Biochemist: The target is Toprim domain-containing protein, and the binder is a 68-residue minibinder. The two sequences are:

Target: MKEFKISDLLTVKLEDNKTIIYINDVKIIQCKYLLLNELSFDSETKEFLIEKLSIDTQSKNLNHSLELIDENDIPPEVEFWAHSSNLQAWYEHEYNTQLLHSNLAFPLLRKLTQAGDKIAKQVFKKEIINRFRDGNLNVMTFLIIEGYLDELSIEESDDLYQELDFEIYKKLQKRLRESEKREVFII

Starting binder: QRYLQINFPGIIAPELADRGLEAAEEIKNEKLREKLKSALRARKEEVSSEEYKKDFRGEIVTLRVELQ

Predicted complex (target, then binder):
């Protein structure tokens, strides 16, 4: 099957052995493997942990595989199916961005919101606020530079900035000034 | 560290599981193929039960496989 329709607005297609996401029939992004590149190490269990996310339902891991799998063992059709499954789960859980890496989830939420998805709009604003409140400077800088805070009302934005610890505020302002000065070196 | 992560949805999981089982036959690595097929069959059975349909529809079940 070359296509999997997740909702009226969100479709995944397999084109030229590549998994492509479409929103409102517009090509948005080519999926690569949905990879978890960041795991914390638990010295007690000798395992890598993924930060647990609170959703209305519990996430259950079937198992952690210690077997090393060659990336070439994954056919394009299996990759397409896996992305379709992941995006369907994400849709079913009201676009919880903890189920997708922010680099993929936020662009999709933005486009879904622009296309009129009311659930995406609600979640997008809430997730922007929650991620900013987490206090990770890389994420906060990303949200500001990419214009994601523009989705918030003036009141909501003011509330977020007023909550900032002074040390975090200073570090954030320094990063924003450095980004402004170094436009040519990005990407 | 890279992982292949597959989240199994609940609402349409039986139909998606069938497509996954078909796609899994294309996997040459026997260990990966059988692990994926086993997980898909278990999930399909779980979400098809009347007990699951009554009590819980939003549960995510996740399979992770470490990549070289």
């Amino acid at each position: 099957m070359k296509e999997f329709k997740i909702s009226d607005l969100l479709t995944v297609k397999l084109e030229d052995n590549k998994t492509i996401i479409y929103i409102n029939d517009v090509k948005i992004i080519q999926c690569k493997y949905l990879l978890l590149n960041e795991l914390s190490f638990d010295s007690e269990t000798k395992e890598f942990l993924i930060e647990k996310l609170s959703i209305d339902t519990q996430s259950k891991n079937l198992n952690h595989s210690l077997e090393l799998i060659d990336e070439n063992d994954i056919p394009p059709e299996v990759e397409f199916w896996a992305h379709s499954s992941n995006l369907q789960a994400w849709y079913e859980h009201e676009y919880n961005t903890q189920l997708l890496h922010s680099n993929l989830a936020f662009p999709l939420l933005r486009k879904l919101t622009q296309a009129g998805d009311k659930i995406a709009k609600q979640v997008f604003k809430k997730e922007i606020i929650n991620r900013f409140r987490d206090g990770n400077l890389n994420v906060m800088t990303f949200l500001i530079i990419e214009g994601y805070l523009d989705e918030l009302s003036i009141e909501e934005s003011d509330d977020l900035y007023q909550e900032l610890d002074f040390e975090i505020y200073k570090k954030l302002q320094k990063r924003l000034r450095e980004s402004e000065k170094r436009e040519v070196f990005i990407i | 560290q890279r992982y292949l992560q597959i989240n199994f949805p609940g609402i349409i999981a039986p139909e998606l599981a069938d497509r996954g089982l078909e796609a899994a036959e294309e996997i040459k690595n026997e260990k990966l193929r059988e692990k994926l097929k086993s997980a898909l069959r278990a999930r399909k059975e779980e979400v098809s039960s009347e007990e699951y349909k009554k009590d819980f529809r939003g549960e995510i079940v996740t399979l992770r496989v470490e990549l070289q």

Structural biologist: Every verdict on binding here comes from a computed estimate of the interface, and the structures are modelled too; nothing was measured.

Biochemist: Start with Ile60 to Val, in a binder loop, together with Glu66 to Thr on strand 2. What happens?

Structural biologist: The predicted effect is strongly negative, so the starting design remains the running best. There, binder Ile60 packs against target His93 and Leu99, while Glu66 has no steady contact. The mutant has no reliably placed interface. Val is smaller than Ile and may fill that spot less well, though the two changes can't be separated.

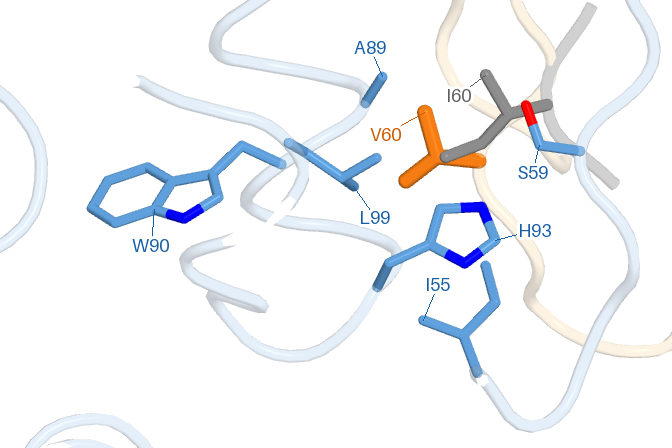
Ile60 to Val, laid onto the earlier design's pose, near target His93 and Leu99; the old side chain is gray, the new one orange and the target's residues blue. Each close-up shows one of several predicted models, with close polar atoms joined by dashes; the text follows the consensus of the predictions, so the two can differ.

Biochemist: Now strand 1 of the binder: Tyr3 to Asn with Ile6 to Val.

Structural biologist: This pair is predicted to be very harmful, and the running best is unchanged. Before the changes, Tyr3 lies against target Leu39, and Ile6 against Trp81 and Ala82. Afterwards the model can't settle the binder on the target. Asn lacks Tyr's aromatic ring and is more polar, which probably suits Leu39 poorly.

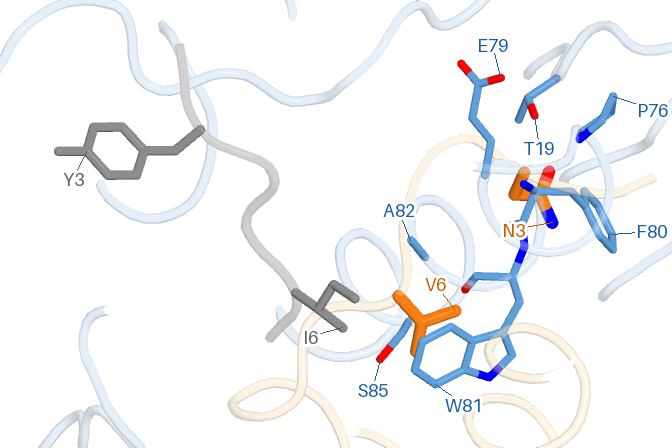
Tyr3 to Asn and Ile6 to Val, laid onto the earlier design's pose, with target Trp81, Ala82 and Ser85 among the residues drawn.

Biochemist: What about Pro9 to Met in the loop after strand 1, along with Gly58 to Ala on helix 3?

Structural biologist: The predicted effect is negative, and large; the mutant is dropped. In the running best, Pro9 packs on target Gln88, Ala89 and Glu92, and Gly58 makes only light contact with His93. No trustworthy placement survives. Met is far more flexible than Pro, which may cost the loop its shape.

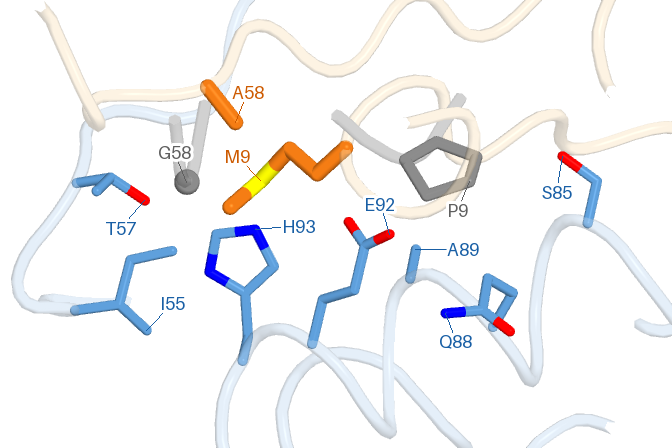
Pro9 to Met and Gly58 to Ala, laid onto the earlier design's pose, near target Gln88, Ala89, Glu92 and His93.

Biochemist: Next, four at once: Gln5 to Phe on strand 1, Ala24 to Ser on helix 1, and Ile27 to Trp and Ile60 to Leu in loops.

Structural biologist: Together they are predicted to be severely harmful, so the running best holds. Originally Ile27 packs on target Pro75 and Val78, and Ile60 on His93 and Leu99; Gln5 and Ala24 only graze Asn86 and Val78. The mutant's pose is too uncertain to read. Trp is much larger than Ile and may not fit beside Pro75, but any of the four could be responsible.

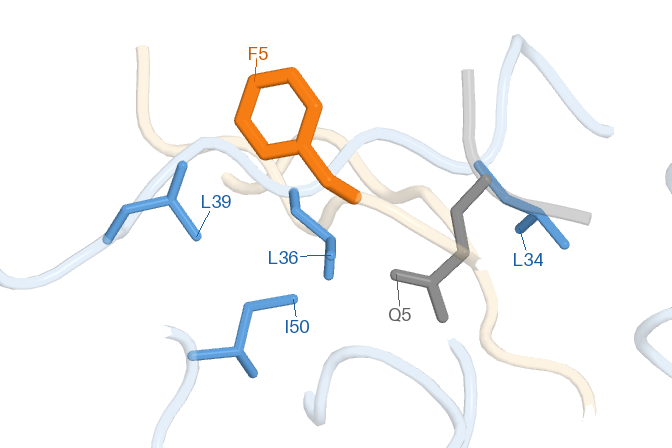
Gln5 to Phe, laid onto the earlier design's pose, with target Leu34, Leu36, Leu39 and Ile50 drawn.

Biochemist: And a gentler-looking pair, Leu32 to Ile on helix 2 and Thr62 to Val on strand 2?

Structural biologist: Gentle or not, the predicted effect is strongly negative, and the mutant is not kept. Leu32 has only slight contact with target Asp73 and Ile74, and Thr62 has none that lasts. Even so, the predicted docking falls apart. The contacts don't explain why.

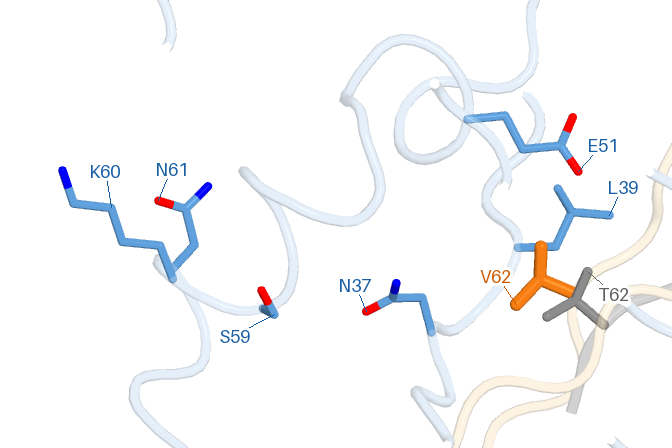
Thr62 to Val, with target Asn37, Leu39, Glu51 and Lys60 among the residues drawn.

Biochemist: Try Asn7 to Asp on strand 1, Ala23 to Val on helix 1, Leu32 to Tyr on helix 2 and Phe56 to Val on helix 3.

Structural biologist: That set is predicted to be harmful by a wide margin; the running best stays. Before, Asn7 uses its backbone to hydrogen bond with target Ser85 and Asn86, Ala23 packs on Val78, Leu32 makes light contact with Asp73 and Ile74, and Phe56 has no steady contact. None of this can be traced with confidence in the mutant. Val is bulkier than Ala and might crowd Val78, but that is one suspect among four.

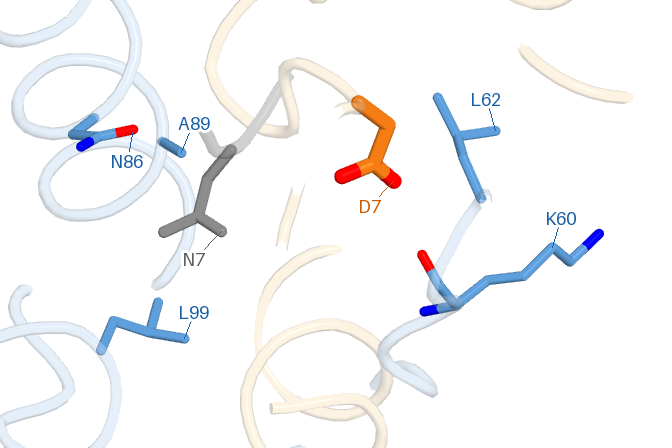
Asn7 to Asp, laid onto the earlier design's pose, near target Asn86, Ala89 and Leu99.

Biochemist: How does Leu4 to Gln on strand 1 do when paired with Leu32 to Glu on helix 2?

Structural biologist: Badly: the predicted effect is strongly negative, and nothing is carried forward. Leu4 and Leu32 both lie close to target Ile74 in the running best, though only lightly, and Leu32 also nears Asp73. The mutant has no dependable pose. Glu brings negative charge towards Asp73, a likely source of repulsion.

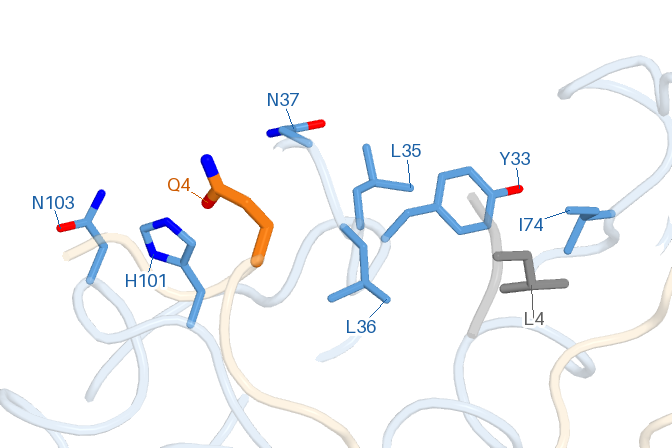
Leu4 to Gln, laid onto the earlier design's pose, with target Leu35, Leu36, Asn37 and Ile74 among the residues drawn.

Biochemist: Consider Ile11 to Lys in the loop before helix 1, with Pro14 to Glu on helix 1.

Structural biologist: This one is predicted to be helpful, and the mutant becomes the running best. Residue 11 keeps its backbone hydrogen bond to target Glu92 and still packs on it; residue 14 touches nothing before or after. Lys is positive and Glu92 negative, so attraction may contribute. Elsewhere, binder Arg2 gains a salt bridge with target Asp73, and the backbones of Gln1 and Tyr3 pair with those of Glu38 and Leu36, while Tyr3 leaves Leu39. The two changes aren't separated.

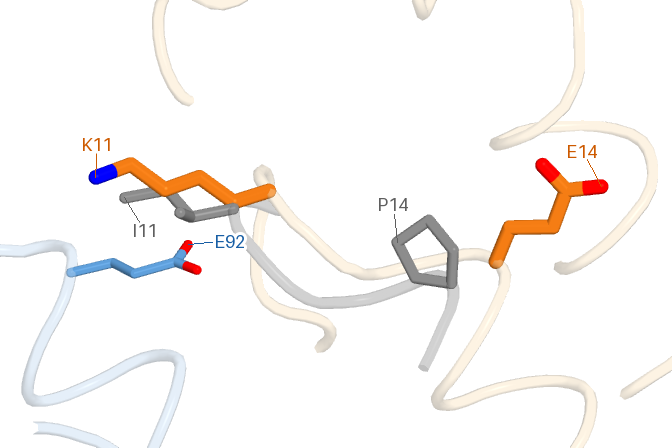
Ile11 to Lys and Pro14 to Glu, with target Glu92 drawn.

Biochemist: With Lys11 in place, what do Lys11 to Met and Ala23 to Ser on helix 1 do?

Structural biologist: They are predicted to be very harmful, so the Lys11 design stands. Lys11 had its backbone bond and packing at target Glu92, and Ala23 its packing on Val78; the mutant offers no firm pose in exchange. Met removes the positive charge facing Glu92, which may matter, though Ser23 could share the blame.

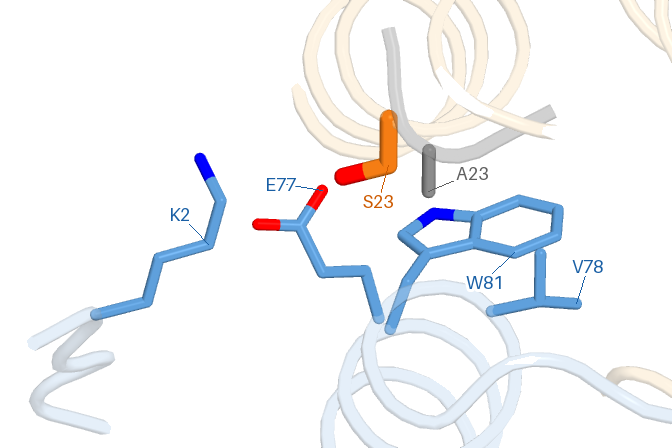
Ala23 to Ser, with target Glu77, Val78 and Trp81 among the residues drawn.

Biochemist: Then a cluster: Phe8 to His, Pro9 to Ser and Lys11 to Tyr in the loop, plus Leu16 to Phe on helix 1.

Structural biologist: The predicted effect is negative and large, and the running best is retained. This time the contacts can be followed. Phe8 had packed on target Trp81, where His8 makes only light contact. Ser9 keeps Ala89 and hydrogen bonds to Glu92, but no longer packs on Gln88. Tyr11 still packs on Glu92 without the backbone bond, and Gly10 loses its own. Phe16 actually touches more than Leu16 did, adding Ser84 and Gln88 to Phe4 and Ser85. The weakened hold on Glu92 is a plausible reason for the drop.

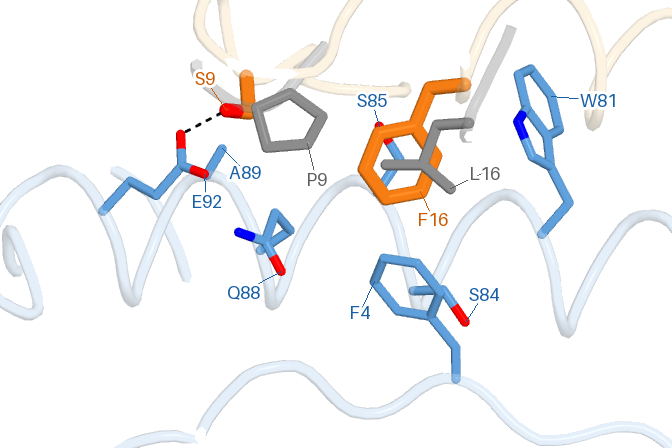
Leu16 to Phe and Pro9 to Ser, with target Phe4, Trp81, Gln88 and Glu92 among the residues drawn.

Biochemist: What follows from Tyr3 to Asn and Asn7 to Thr on strand 1, Lys11 to Ala in the loop and Arg64 to Thr on strand 2?

Structural biologist: A heavy predicted loss; this mutant is harmful and is set aside. Tyr3 had packed on target Glu38 and paired backbones with Leu36, whereas Asn3 only skims residues 35 to 38. Thr7 keeps the backbone bonds to Ser85 and Asn86 and adds packing on Ala89. Ala11 keeps the same listed contacts with Glu92, and residue 64 has none either way. Losing the large Tyr ring is the clearest visible change, but not a proven cause.

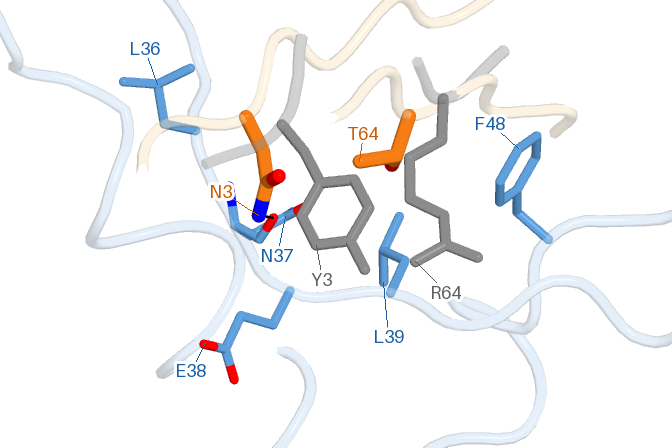
Tyr3 to Asn and Arg64 to Thr, the old binder laid onto the new pose, with target Leu36, Asn37, Glu38 and Leu39 among the residues drawn.

Biochemist: Now Ile12 to Ala in the loop, with Glu26 to Asp on helix 1.

Structural biologist: It is predicted to be harmful, though less drastically than many others; the running best is kept. Ile12 packs on target Phe4 and Gln88, and Ala12 barely reaches them. Residue 26 stays on Pro75, with its negative charge still near Glu77. Arg2 also loses its salt bridge with Asp73. Ala is probably too small to cover Phe4.

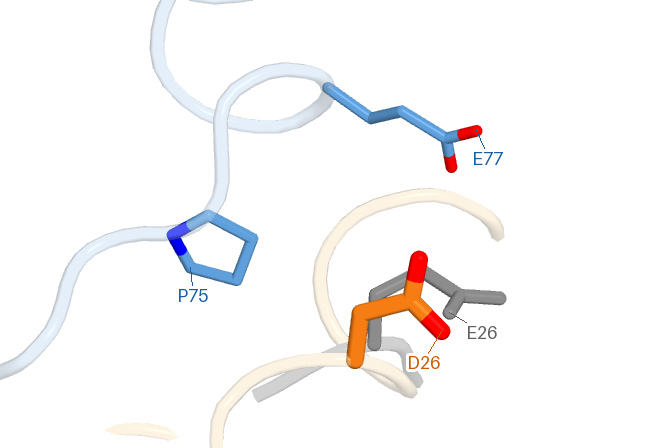
Glu26 to Asp, with target Pro75 and Glu77 drawn.

Biochemist: Gln1 to Arg, Leu4 to Val, Phe8 to Glu and Gly10 to Lys, all near the binder's start?

Structural biologist: Strongly negative, by prediction, and not carried forward. Until now Gln1 pairs backbones with target Glu38, Leu4 packs on Leu34, Phe8 packs on Trp81, and Gly10's backbone bonds to Glu92. The mutant leaves no interface clear enough to interpret. A charged Glu in place of aromatic Phe beside Trp81 is an unpromising swap, though it isn't tested alone.

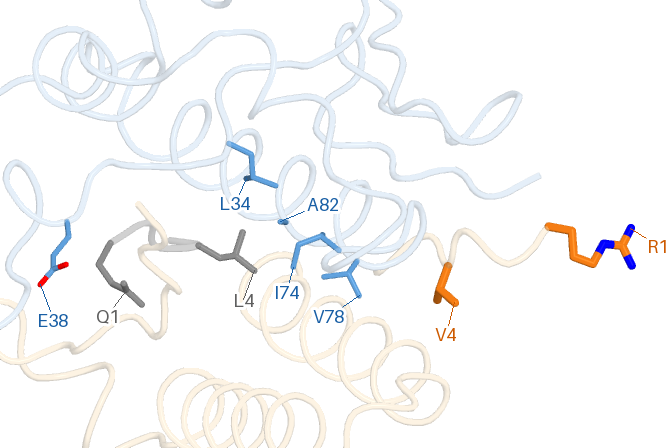
Gln1 to Arg and Leu4 to Val, laid onto the earlier design's pose, with target Leu34, Glu38 and Ile74 among the residues drawn.

Biochemist: Leu4 to Phe and Gln5 to Leu on strand 1, Pro9 to Gln in the loop and Leu16 to Trp on helix 1: what then?

Structural biologist: Predicted to be markedly harmful, so the running best survives. Leu4 sits on target Leu34; Gln5 packs on Leu36 and bonds through its backbone to Asn86; Pro9 covers Gln88, Ala89 and Glu92; Leu16 packs on Phe4 and Ser85, with a backbone bond to Trp81. The model finds no secure replacement. Trp is much bulkier than Leu and may not fit at position 16.

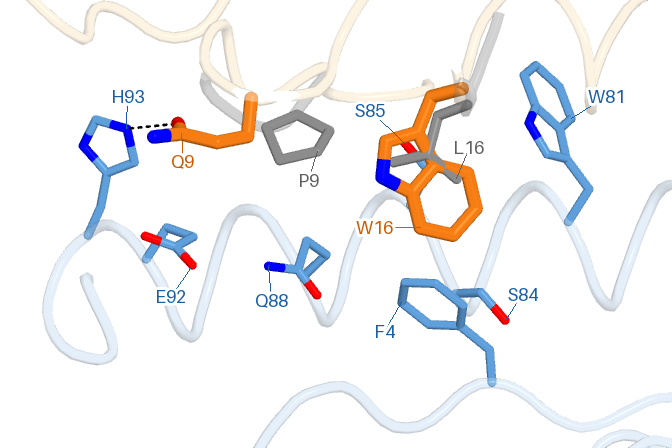
Leu16 to Trp and Pro9 to Gln, with target Phe4, Trp81, Gln88 and Glu92 among the residues drawn.

Biochemist: Take Gln5 to Asn on strand 1, Ile12 to Arg in the loop, and Tyr52 to Trp and Gly58 to Asp on helix 3.

Structural biologist: The predicted effect is positive, and this mutant is the new running best. Arg12 keeps Ile12's packing on target Phe4 and Gln88, and its side chain adds hydrogen bonds to Gln88 and the backbone of Lys5. Asn5 has less contact than Gln5, residue 52 touches nothing, and residue 58 still only brushes His93. There are costs: the contacts of Gln1 with Glu38, Arg2 with Asp73 and Tyr3 with Leu36 go. Arg's length and polarity may let it pack and bond at once, but the four changes came together.

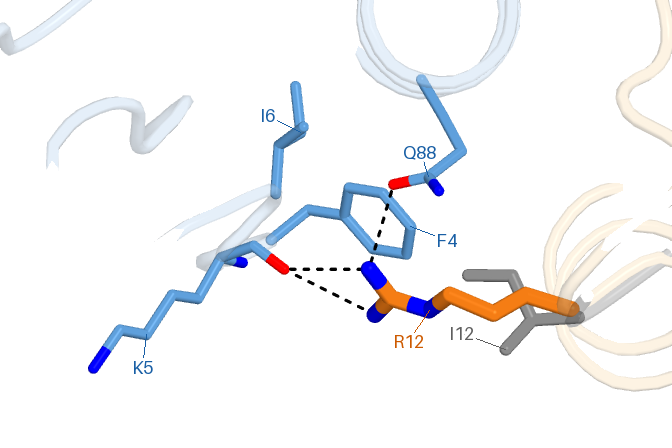
Ile12 to Arg, with target Phe4, Lys5, Ile6 and Gln88 drawn.

Biochemist: Does Arg12 to Gln, with Leu4 to Ser on strand 1, change much?

Structural biologist: Yes, for the worse: it is predicted to be greatly harmful, and Arg12 stays in the running best. The packing on target Phe4 and the bonds to Lys5 and Gln88 can no longer be placed, nor can Leu4's light touch on Ile74. Gln is shorter than Arg and uncharged, so it may not reach as far; Ser4 could also be at fault.

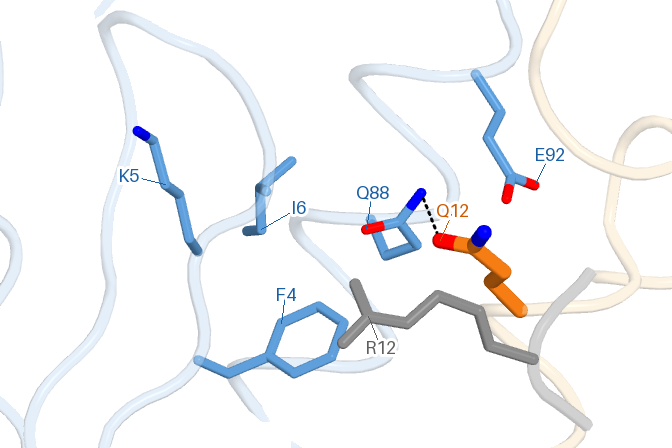
Arg12 to Gln, with target Phe4, Lys5, Gln88 and Glu92 among the residues drawn.

Biochemist: And Gly20 to Leu on helix 1, with Leu67 to Ile on strand 2?

Structural biologist: This pair is predicted to be helpful, and it replaces the running best. Gly20 barely met target Trp81; Leu20 packs on Val78, Trp81 and Ala82. Residue 67 gives up its packing on Ile74. The whole pose shifts: Leu16 and Arg19 now pack on Trp81, while Ile6 and Phe8 leave it and Arg12 loses its bond to Gln88. A greasy side chain where Gly had none probably helps cover this nonpolar patch.

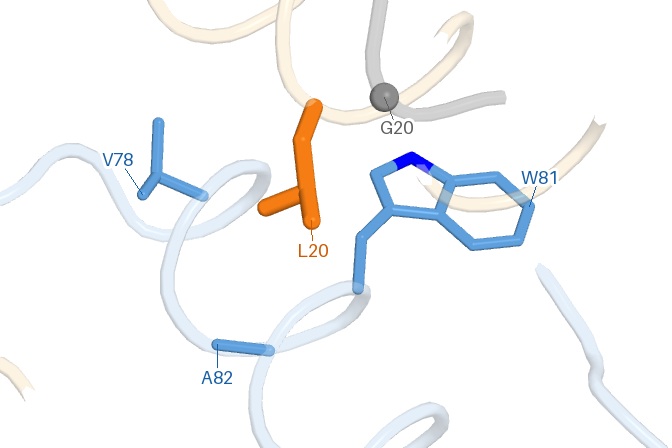
Gly20 to Leu, with target Val78, Trp81 and Ala82 drawn.

Biochemist: Which design comes out on top overall?

Structural biologist: That mutant, with Leu20 and Ile67 added to Lys11, Glu14, Asn5, Arg12, Trp52 and Asp58. It is predicted to be far better than the start, with a confidently modelled interface.

Final binder: QRYLNINFPGKRAEELADRLLEAAEEIKNEKLREKLKSALRARKEEVSSEEWKKDFRDEIVTLRVEIQ

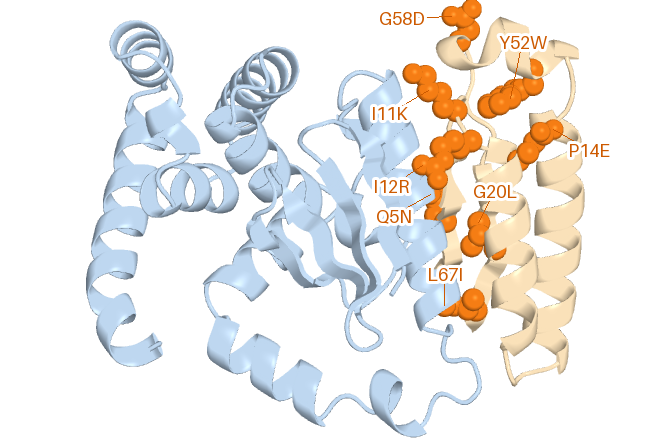
The whole final complex, target pale blue and binder pale orange, with side chains that differ from the start as orange spheres.

Biochemist: So what does this target want from a binder?

Structural biologist: The predictions favor a nonpolar face on helix 1, with Leu16, Leu20 and Ala23 against target Phe4, Val78, Trp81 and Ala82. Leu20 arrives in a favorable pair. Larger aromatics at 16, and Val or Ser at 23, appear only in losing sets.

The loop before that helix matters too. Position 11 favors Lys beside Glu92; Met, Tyr and Ala all come in harmful sets. Position 12 favors a long side chain that covers Phe4, with Arg ahead of Ile, and Ala and Gln in losing pairs. Pro9 is best kept, since Met, Ser and Gln all accompany large losses.

On strand 1, the backbone of Asn7 holds Ser85 and Asn86, and Leu4 meets Leu34; no replacement tried at either position is in a winning mutant. Ile60, against His93 and Leu99, fares no better as Val or Leu.

Biochemist: And what is best avoided?

Structural biologist: By these predictions, shrinking the side chain over Phe4, giving up the positive charge near Glu92, and changing several contact residues at once. Most changes were tested in groups, so these are leanings, not proof of what any single residue does.